The target is a DUF2800 domain-containing protein from Clostridium.

Target sequence: MKNIKNIINQREELIKSLAILKVKKYLSIIDEKEFTEEVVDIYSNEYYCGVIENLSHISFNEVVRRIEEIKESDVELKVLFNEKVMIQLKGYFTTKVCDVILLTKNSIEVIKIISREEDVINIYESPEMKIIGLGVIDKFLTQTSSEVINLTVIQPNILLVSIFQVGVEALLHQCEYTLI

Starting binder: MTDYDRALEIIRRALAEGRPVTQDVFAADPDLDVLPIPLPDGSVRLIIPDLDDERRRAWRRRHGLPQ

All structures and outcomes here are computed rather than measured, with each effect judged by comparing how predicted interfaces score.

## Step 1

In the starting binder, Y4 rests against target N122 and Y124, D29 makes no consistent contact, and D50 shares a backbone hydrogen bond with target Q165. What does Y4F+D29E+D50E do?

The variant ranks worse, and the starting design remains the running best. No reliable binding arrangement emerges, so contacts cannot show which of these conservative substitutions matters.

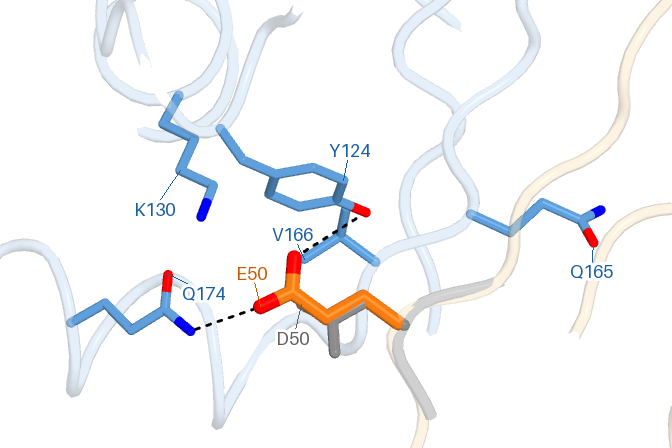
D50E near target Y124, Q165 and V166, with the old side chain gray, the new one orange and target residues blue. Dashes in these pictures mark polar contacts in a single prediction; the text goes by what most predictions agree on, which may be fewer bonds.

## Step 2

Binder I48, on the same strand as D50, touches target F164 and pairs with the backbone of target I163 and Q165. How does Y4F+I48V+D50P fare?

It comes out far behind in the prediction and cannot be placed with confidence. Proline lacks a backbone NH and may disturb strand pairing, though its effect is not isolated.

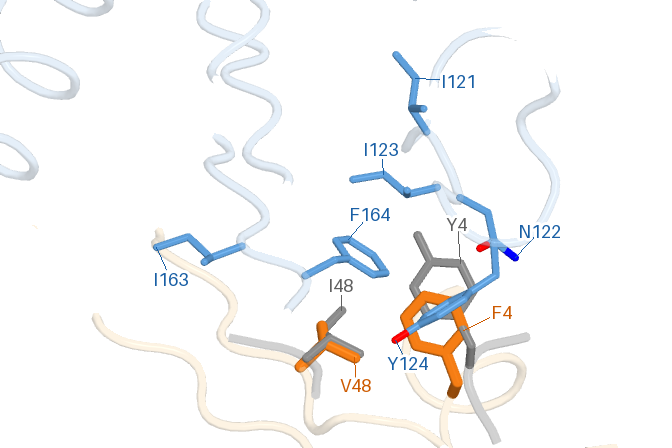
I48V and Y4F beside target N122, Y124, I163 and F164.

## Step 3

Binder D41 lies in a loop near the like-charged target E62, S43 touches target L159, and D50 holds on through its backbone. What follows from D41E+S43K+D50F?

The set is expected to enhance affinity greatly and becomes the running best. K43 forms a salt bridge with target E62, while E41 only grazes target L159. F50 settles against target Y124, V166 and A170 and adds a backbone bond to target G167. Better charge matching and burial of a hydrophobic ring probably both help, but their shares cannot be separated.

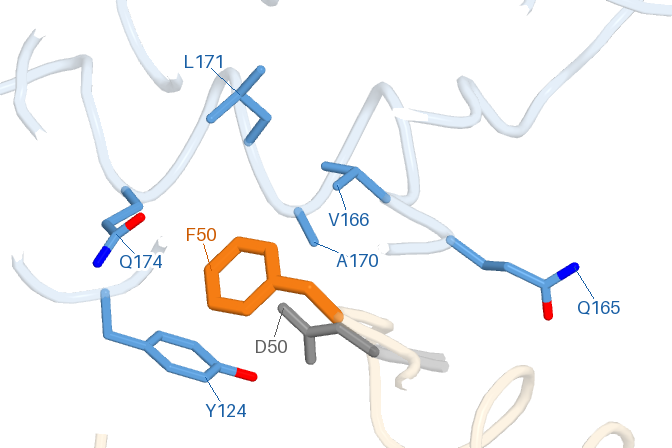
D50F among target Y124, V166, A170, L171 and Q174.

## Step 4

Binder Y4 now contacts target N122 and F164, E41 brushes target L159, and K43 pairs with target E62. Where does Y4F+E41Y+K43V rank?

It ranks far worse than the running best, with no dependable placement. Valine cannot form the salt bridge, which may be part of the cost.

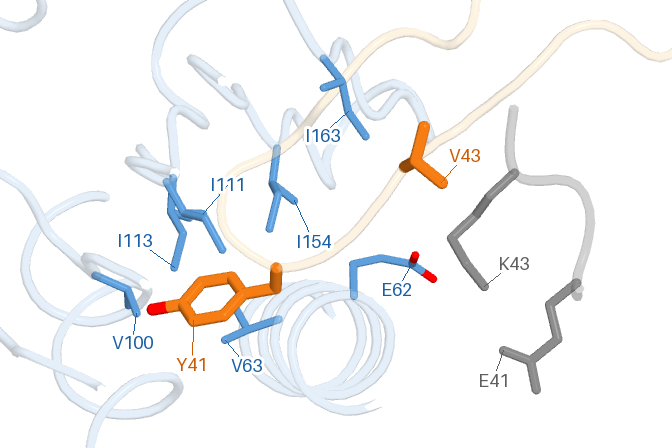
K43V and E41Y overlaid on the earlier design's pose, with target E62, V63 and I163 among the residues drawn.

## Step 5

Binder I48 touches target F164, F50 covers target Y124, V166 and A170, and W59, in the second helix, hydrogen-bonds to target Q165. What is the effect of I48V+F50P+W59F?

These substitutions are predicted to destabilize the complex severely, and the binder's position becomes uncertain. Plausibly, two side chains offer less hydrophobic surface, proline strains the pairing, and F59 lacks tryptophan's hydrogen-bond donor.

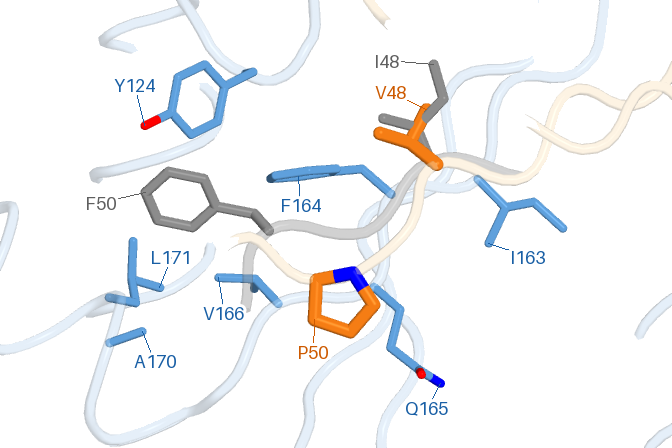
F50P and I48V next to target Y124, F164, V166 and A170.

## Step 6

Binder D5 skims target N122, L39 leans on target V161, and R45 forms a salt bridge with target E69 while lying against target I163. Does D5E+L39E+R45L help or hurt?

The result is far inferior by the score and yields no trustworthy contacts. Losing the salt bridge and putting a charge beside a hydrophobic valine are both possible causes.

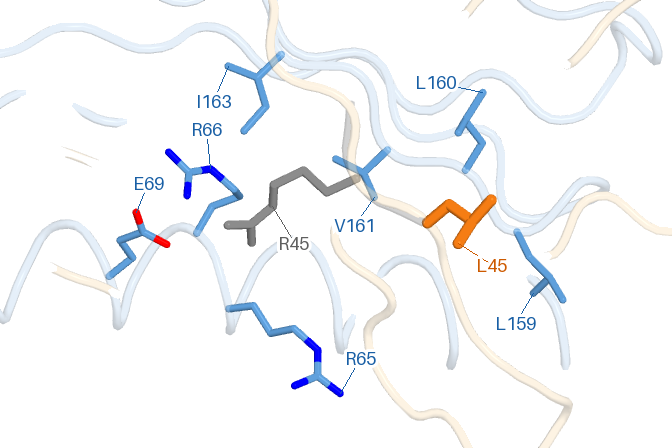
R45L with target R65, R66, E69 and I163.

## Step 7

Binder L46 touches target L160 and pairs with the backbone of target V161 and I163, on the strand that also carries R45's salt bridge and F50's ring. How does R45F+L46M+F50R compare?

A large reduction in affinity is expected, and the model finds no convincing fit. The substitutions remove a charge that had a partner and add one at a largely hydrophobic patch, probably a mismatch at both sites.

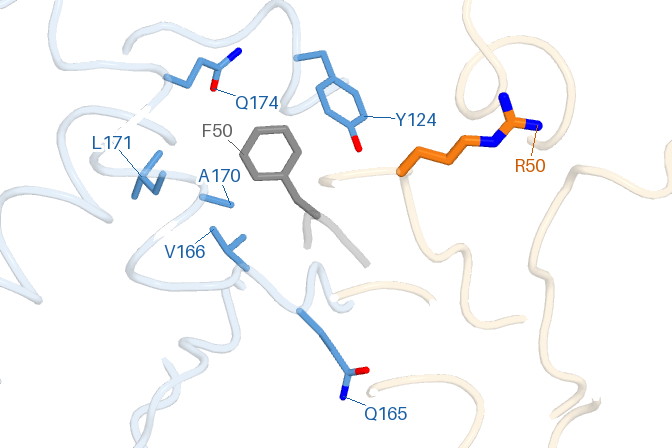
F50R superimposed on the earlier design's pose, near target Y124, V166, A170 and L171.

## Step 8

Binder M1 lightly touches target Y124, K43 pairs with target E62, and V44 makes backbone bonds to target L159 and V161. What happens with M1L+K43F+V44F?

The variant falls far behind in the prediction, without a settled position. F43 gives up the charge pair, and two adjacent rings may crowd the paired strands.

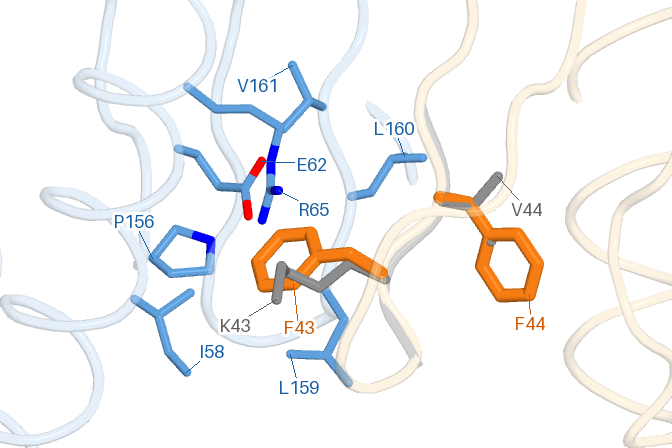
K43F and V44F beside target E62, L159, L160 and V161.

## Step 9

Binder I48 sits against target F164, and R55, in the second helix, forms a salt bridge with target E147. What does I48L+R55Q bring?

It ranks far better, and both substitutions join the running best. L48 keeps the same partners, while Q55 loses the salt bridge and only grazes target E147, V148 and G167. Elsewhere, binder T2 gains contact with target Y124 and E125, binder Y4 hydrogen-bonds to target Q155, and binder L8 leaves target V120. Leucine's different branching may let the binder seat better, but the local contacts do not explain the gain, and neither substitution is tested alone.

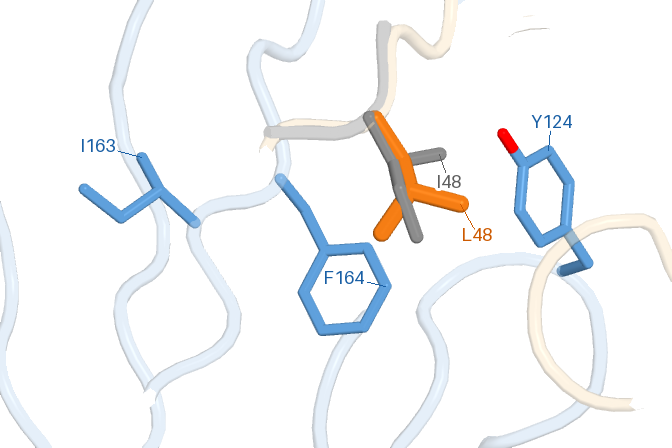
I48L with target Y124, I163 and F164.

## Step 10

Binder K43 engages target E62 and L159, while L46 lies against target L160 in the middle of the paired strand. How does K43Y+L46F turn out?

It is predicted to destabilize the complex greatly. The binder docks differently: Y43 makes a backbone bond to target Q165, and F46 touches target L160 and S162 but loses its backbone pairing. The lost charge pair or the added bulk may shift the strand's alignment.

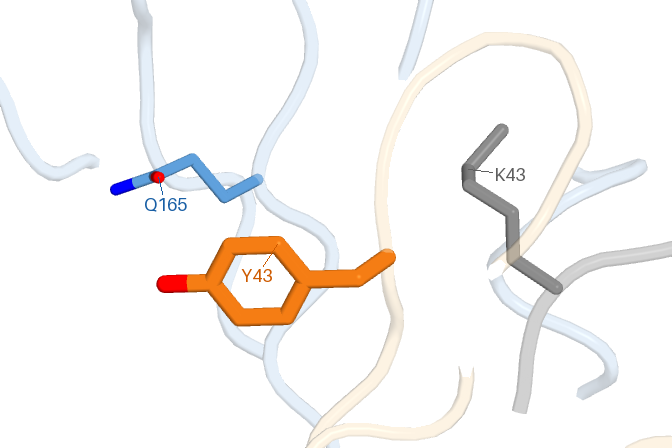
K43Y and target Q165, with the earlier binder overlaid on the variant's pose.

## Step 11

Binder D5 sits near the like-charged target E125, while K43 and R45 pair with target E62 and E69. What is expected of D5L+K43H+R45Q?

The set is expected to reduce affinity sharply, and its docking is unresolved. Glutamine is neutral and histidine mostly so, suggesting that the lost salt bridges outweigh any relief of repulsion at binder position 5.

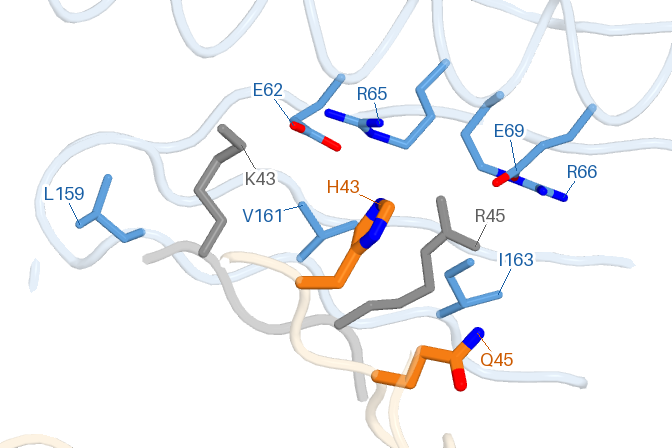
K43H and R45Q placed on the earlier design's pose, near target E62, R65, R66 and E69.

## Step 12

Binder V44 touches target L160, and F50 now nestles among target I123, Y124, V166, A170, L171 and Q174. Where does V44M+F50Y land?

It is far inferior by the score. M44 keeps valine's contacts. Y50 gains a hydrogen bond to target Q174 and touches target F164, but leaves target I123 and L171. Binder T2, Y4 and L48 lose their respective links to target Y124, Q155 and F164, although binder L8 regains target V120. The hydroxyl may displace the ring from its hydrophobic seat, though methionine could also contribute.

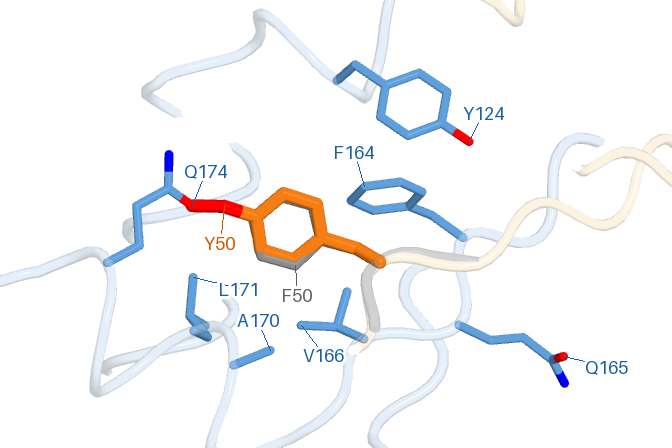
F50Y among target Y124, F164, V166, A170, L171 and Q174.

## Step 13

Binder E41 scarcely reaches target L159, while R45 pairs with target E69 close to the positive target residues R65 and R66. What comes of E41G+R45I?

The pair ranks far worse. G41 still grazes target L159 and I45 still touches target I163, but the salt bridge is gone. Binder D5 gains a hydrogen bond to target N122, while binder Y4, P40 and P49 lose links to target Q155, R65 and Y124, respectively. Arginine's charge pair seems worth the nearby repulsion, though glycine may also loosen the loop.

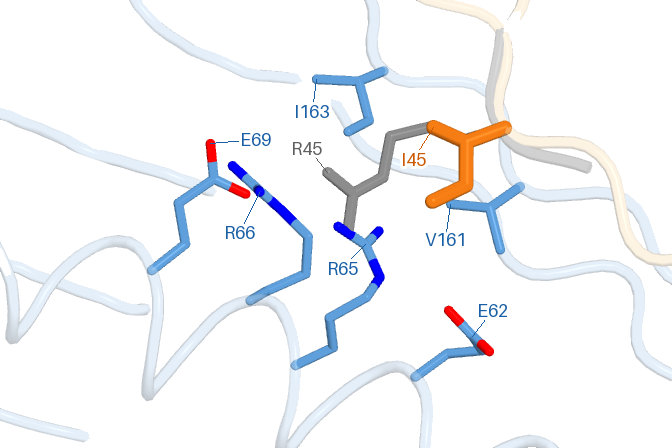
R45I beside target R65, R66, E69 and I163.

## Step 14

Binder V34 lies in a loop with no lasting target contact, L48 meets target F164, and F50 fills the patch around target V166. How does V34I+L48V+F50A perform?

It comes out far behind in the prediction, with no reliable geometry. The smaller side chains at binder positions 48 and 50 probably leave hydrophobic surface uncovered.

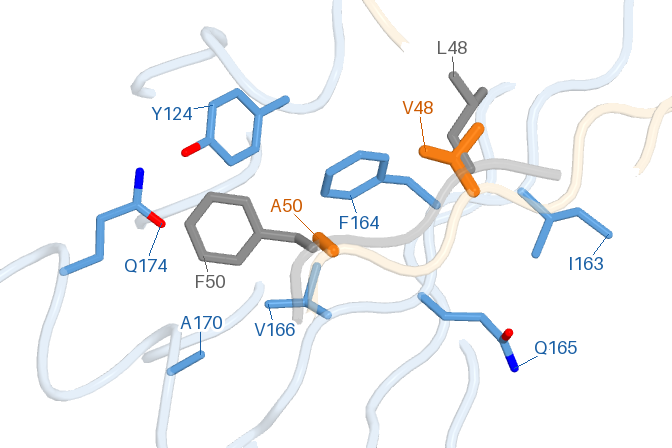
F50A and L48V near target Y124, F164, V166 and A170.

## Step 15

Binder I47 rests on target Q165, and Q55 only brushes target E147, V148 and G167. What does I47Y+Q55H do to the complex?

Strong destabilization is predicted. Tyrosine may be too bulky at this strand position, but without a credible structure the cause stays open.

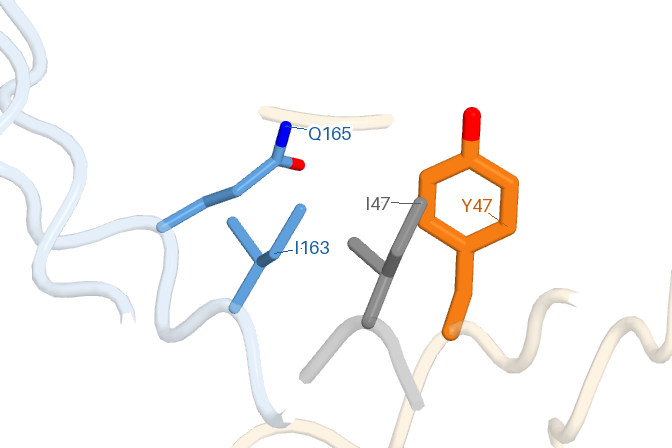
I47Y overlaid on the earlier design's pose, with target I163 and Q165.

## Step 16

Binder L8, in the first helix, and V44 both touch target L160, while F50 occupies the patch around target V166. How does L8W+V44I+F50N rank?

It ranks far worse, and its contacts cannot be read with confidence. Polar asparagine is probably a poor substitute for the ring, and the larger residues may crowd target L160.

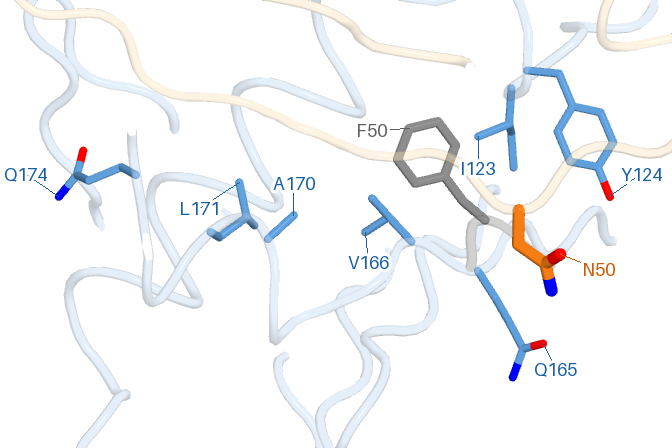
F50N among target I123, Y124, V166, A170 and L171.

## Step 17

Binder P40 lies against target R65, while K43 and R45 form salt bridges with target E62 and E69. What results from P40D+K43V+R45T?

The variant is inferior by the score and sits differently on the target. D40 grazes target Y124, while V43 and T45 make backbone bonds to target Q165 and I163. As in step 10, the strand is realigned, suggesting that the charge pairs help fix its position.

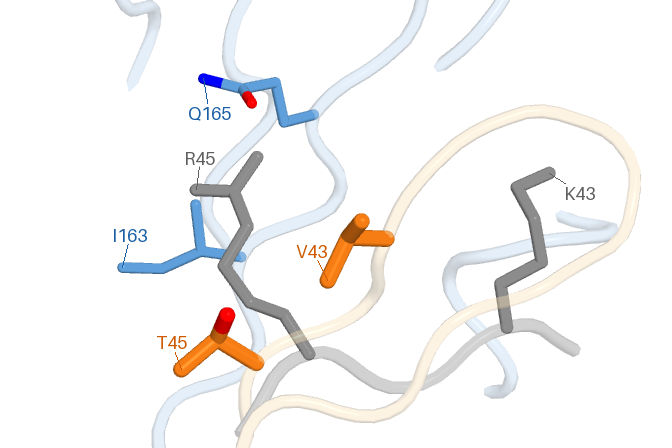
R45T and K43V with target I163 and Q165, the earlier binder superimposed on the variant's pose.

## Step 18

Binder Y4 touches target I121, N122 and F164 and hydrogen-bonds to target Q155, I47 meets target Q165, and F50 covers the patch around target V166. What is predicted for Y4F+I47E+F50V?

It is expected to reduce affinity greatly, and no clear binding mode emerges. The missing hydroxyl, a new charge on the strand and the lost ring could each contribute.

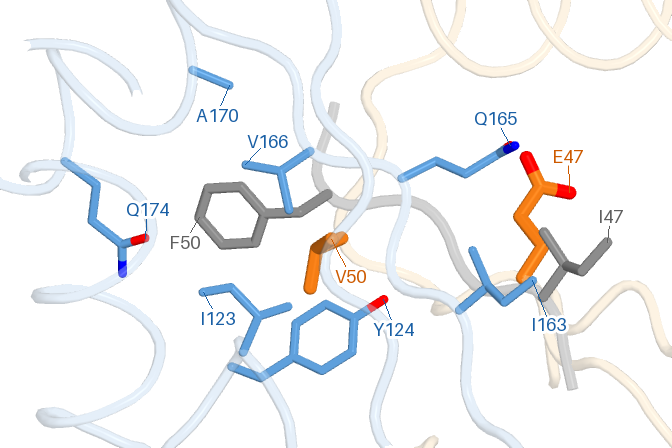
F50V and I47E placed on the earlier design's pose, near target Y124, I163, Q165 and V166.

## What this target wants

The best design overall carries D41E+S43K+D50F from step 3 and I48L+R55Q from step 9. It is far superior to the start by the score, and its interface is predicted with confidence.

Final binder: MTDYDRALEIIRRALAEGRPVTQDVFAADPDLDVLPIPLPEGKVRLILPFLDDEQRRAWRRRHGLPQ

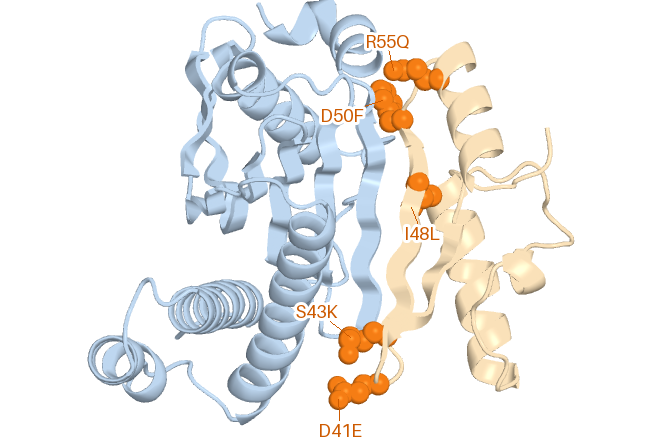
The final complex, with the target pale blue, the binder pale orange and side chains that differ from the start as orange spheres.

The predictions favor a binder strand whose positions 44, 46, 48 and 50 pair with the target backbone from L159 to G167. Along it, they favor moderately sized aliphatic side chains: V44 and L46 against target L160, I47 against target Q165, and L48 against target F164. At binder position 50, phenylalanine suits the largely hydrophobic patch formed by target I123, Y124, V166, A170 and L171.

Long, positive side chains are favored at binder positions 43 and 45, where they reach target E62 and E69. Binder Y4 and W59 add hydrogen bonds to target Q155 and Q165, whereas the salt bridge to target E147 appears dispensable.

The predictions disfavor designs that remove either positive charge, add bulk in the middle of the strand, drop the hydroxyl of binder Y4, or replace binder F50 with a small, polar or charged residue, proline or even tyrosine. Because every step combines substitutions, these preferences for individual positions remain inferences.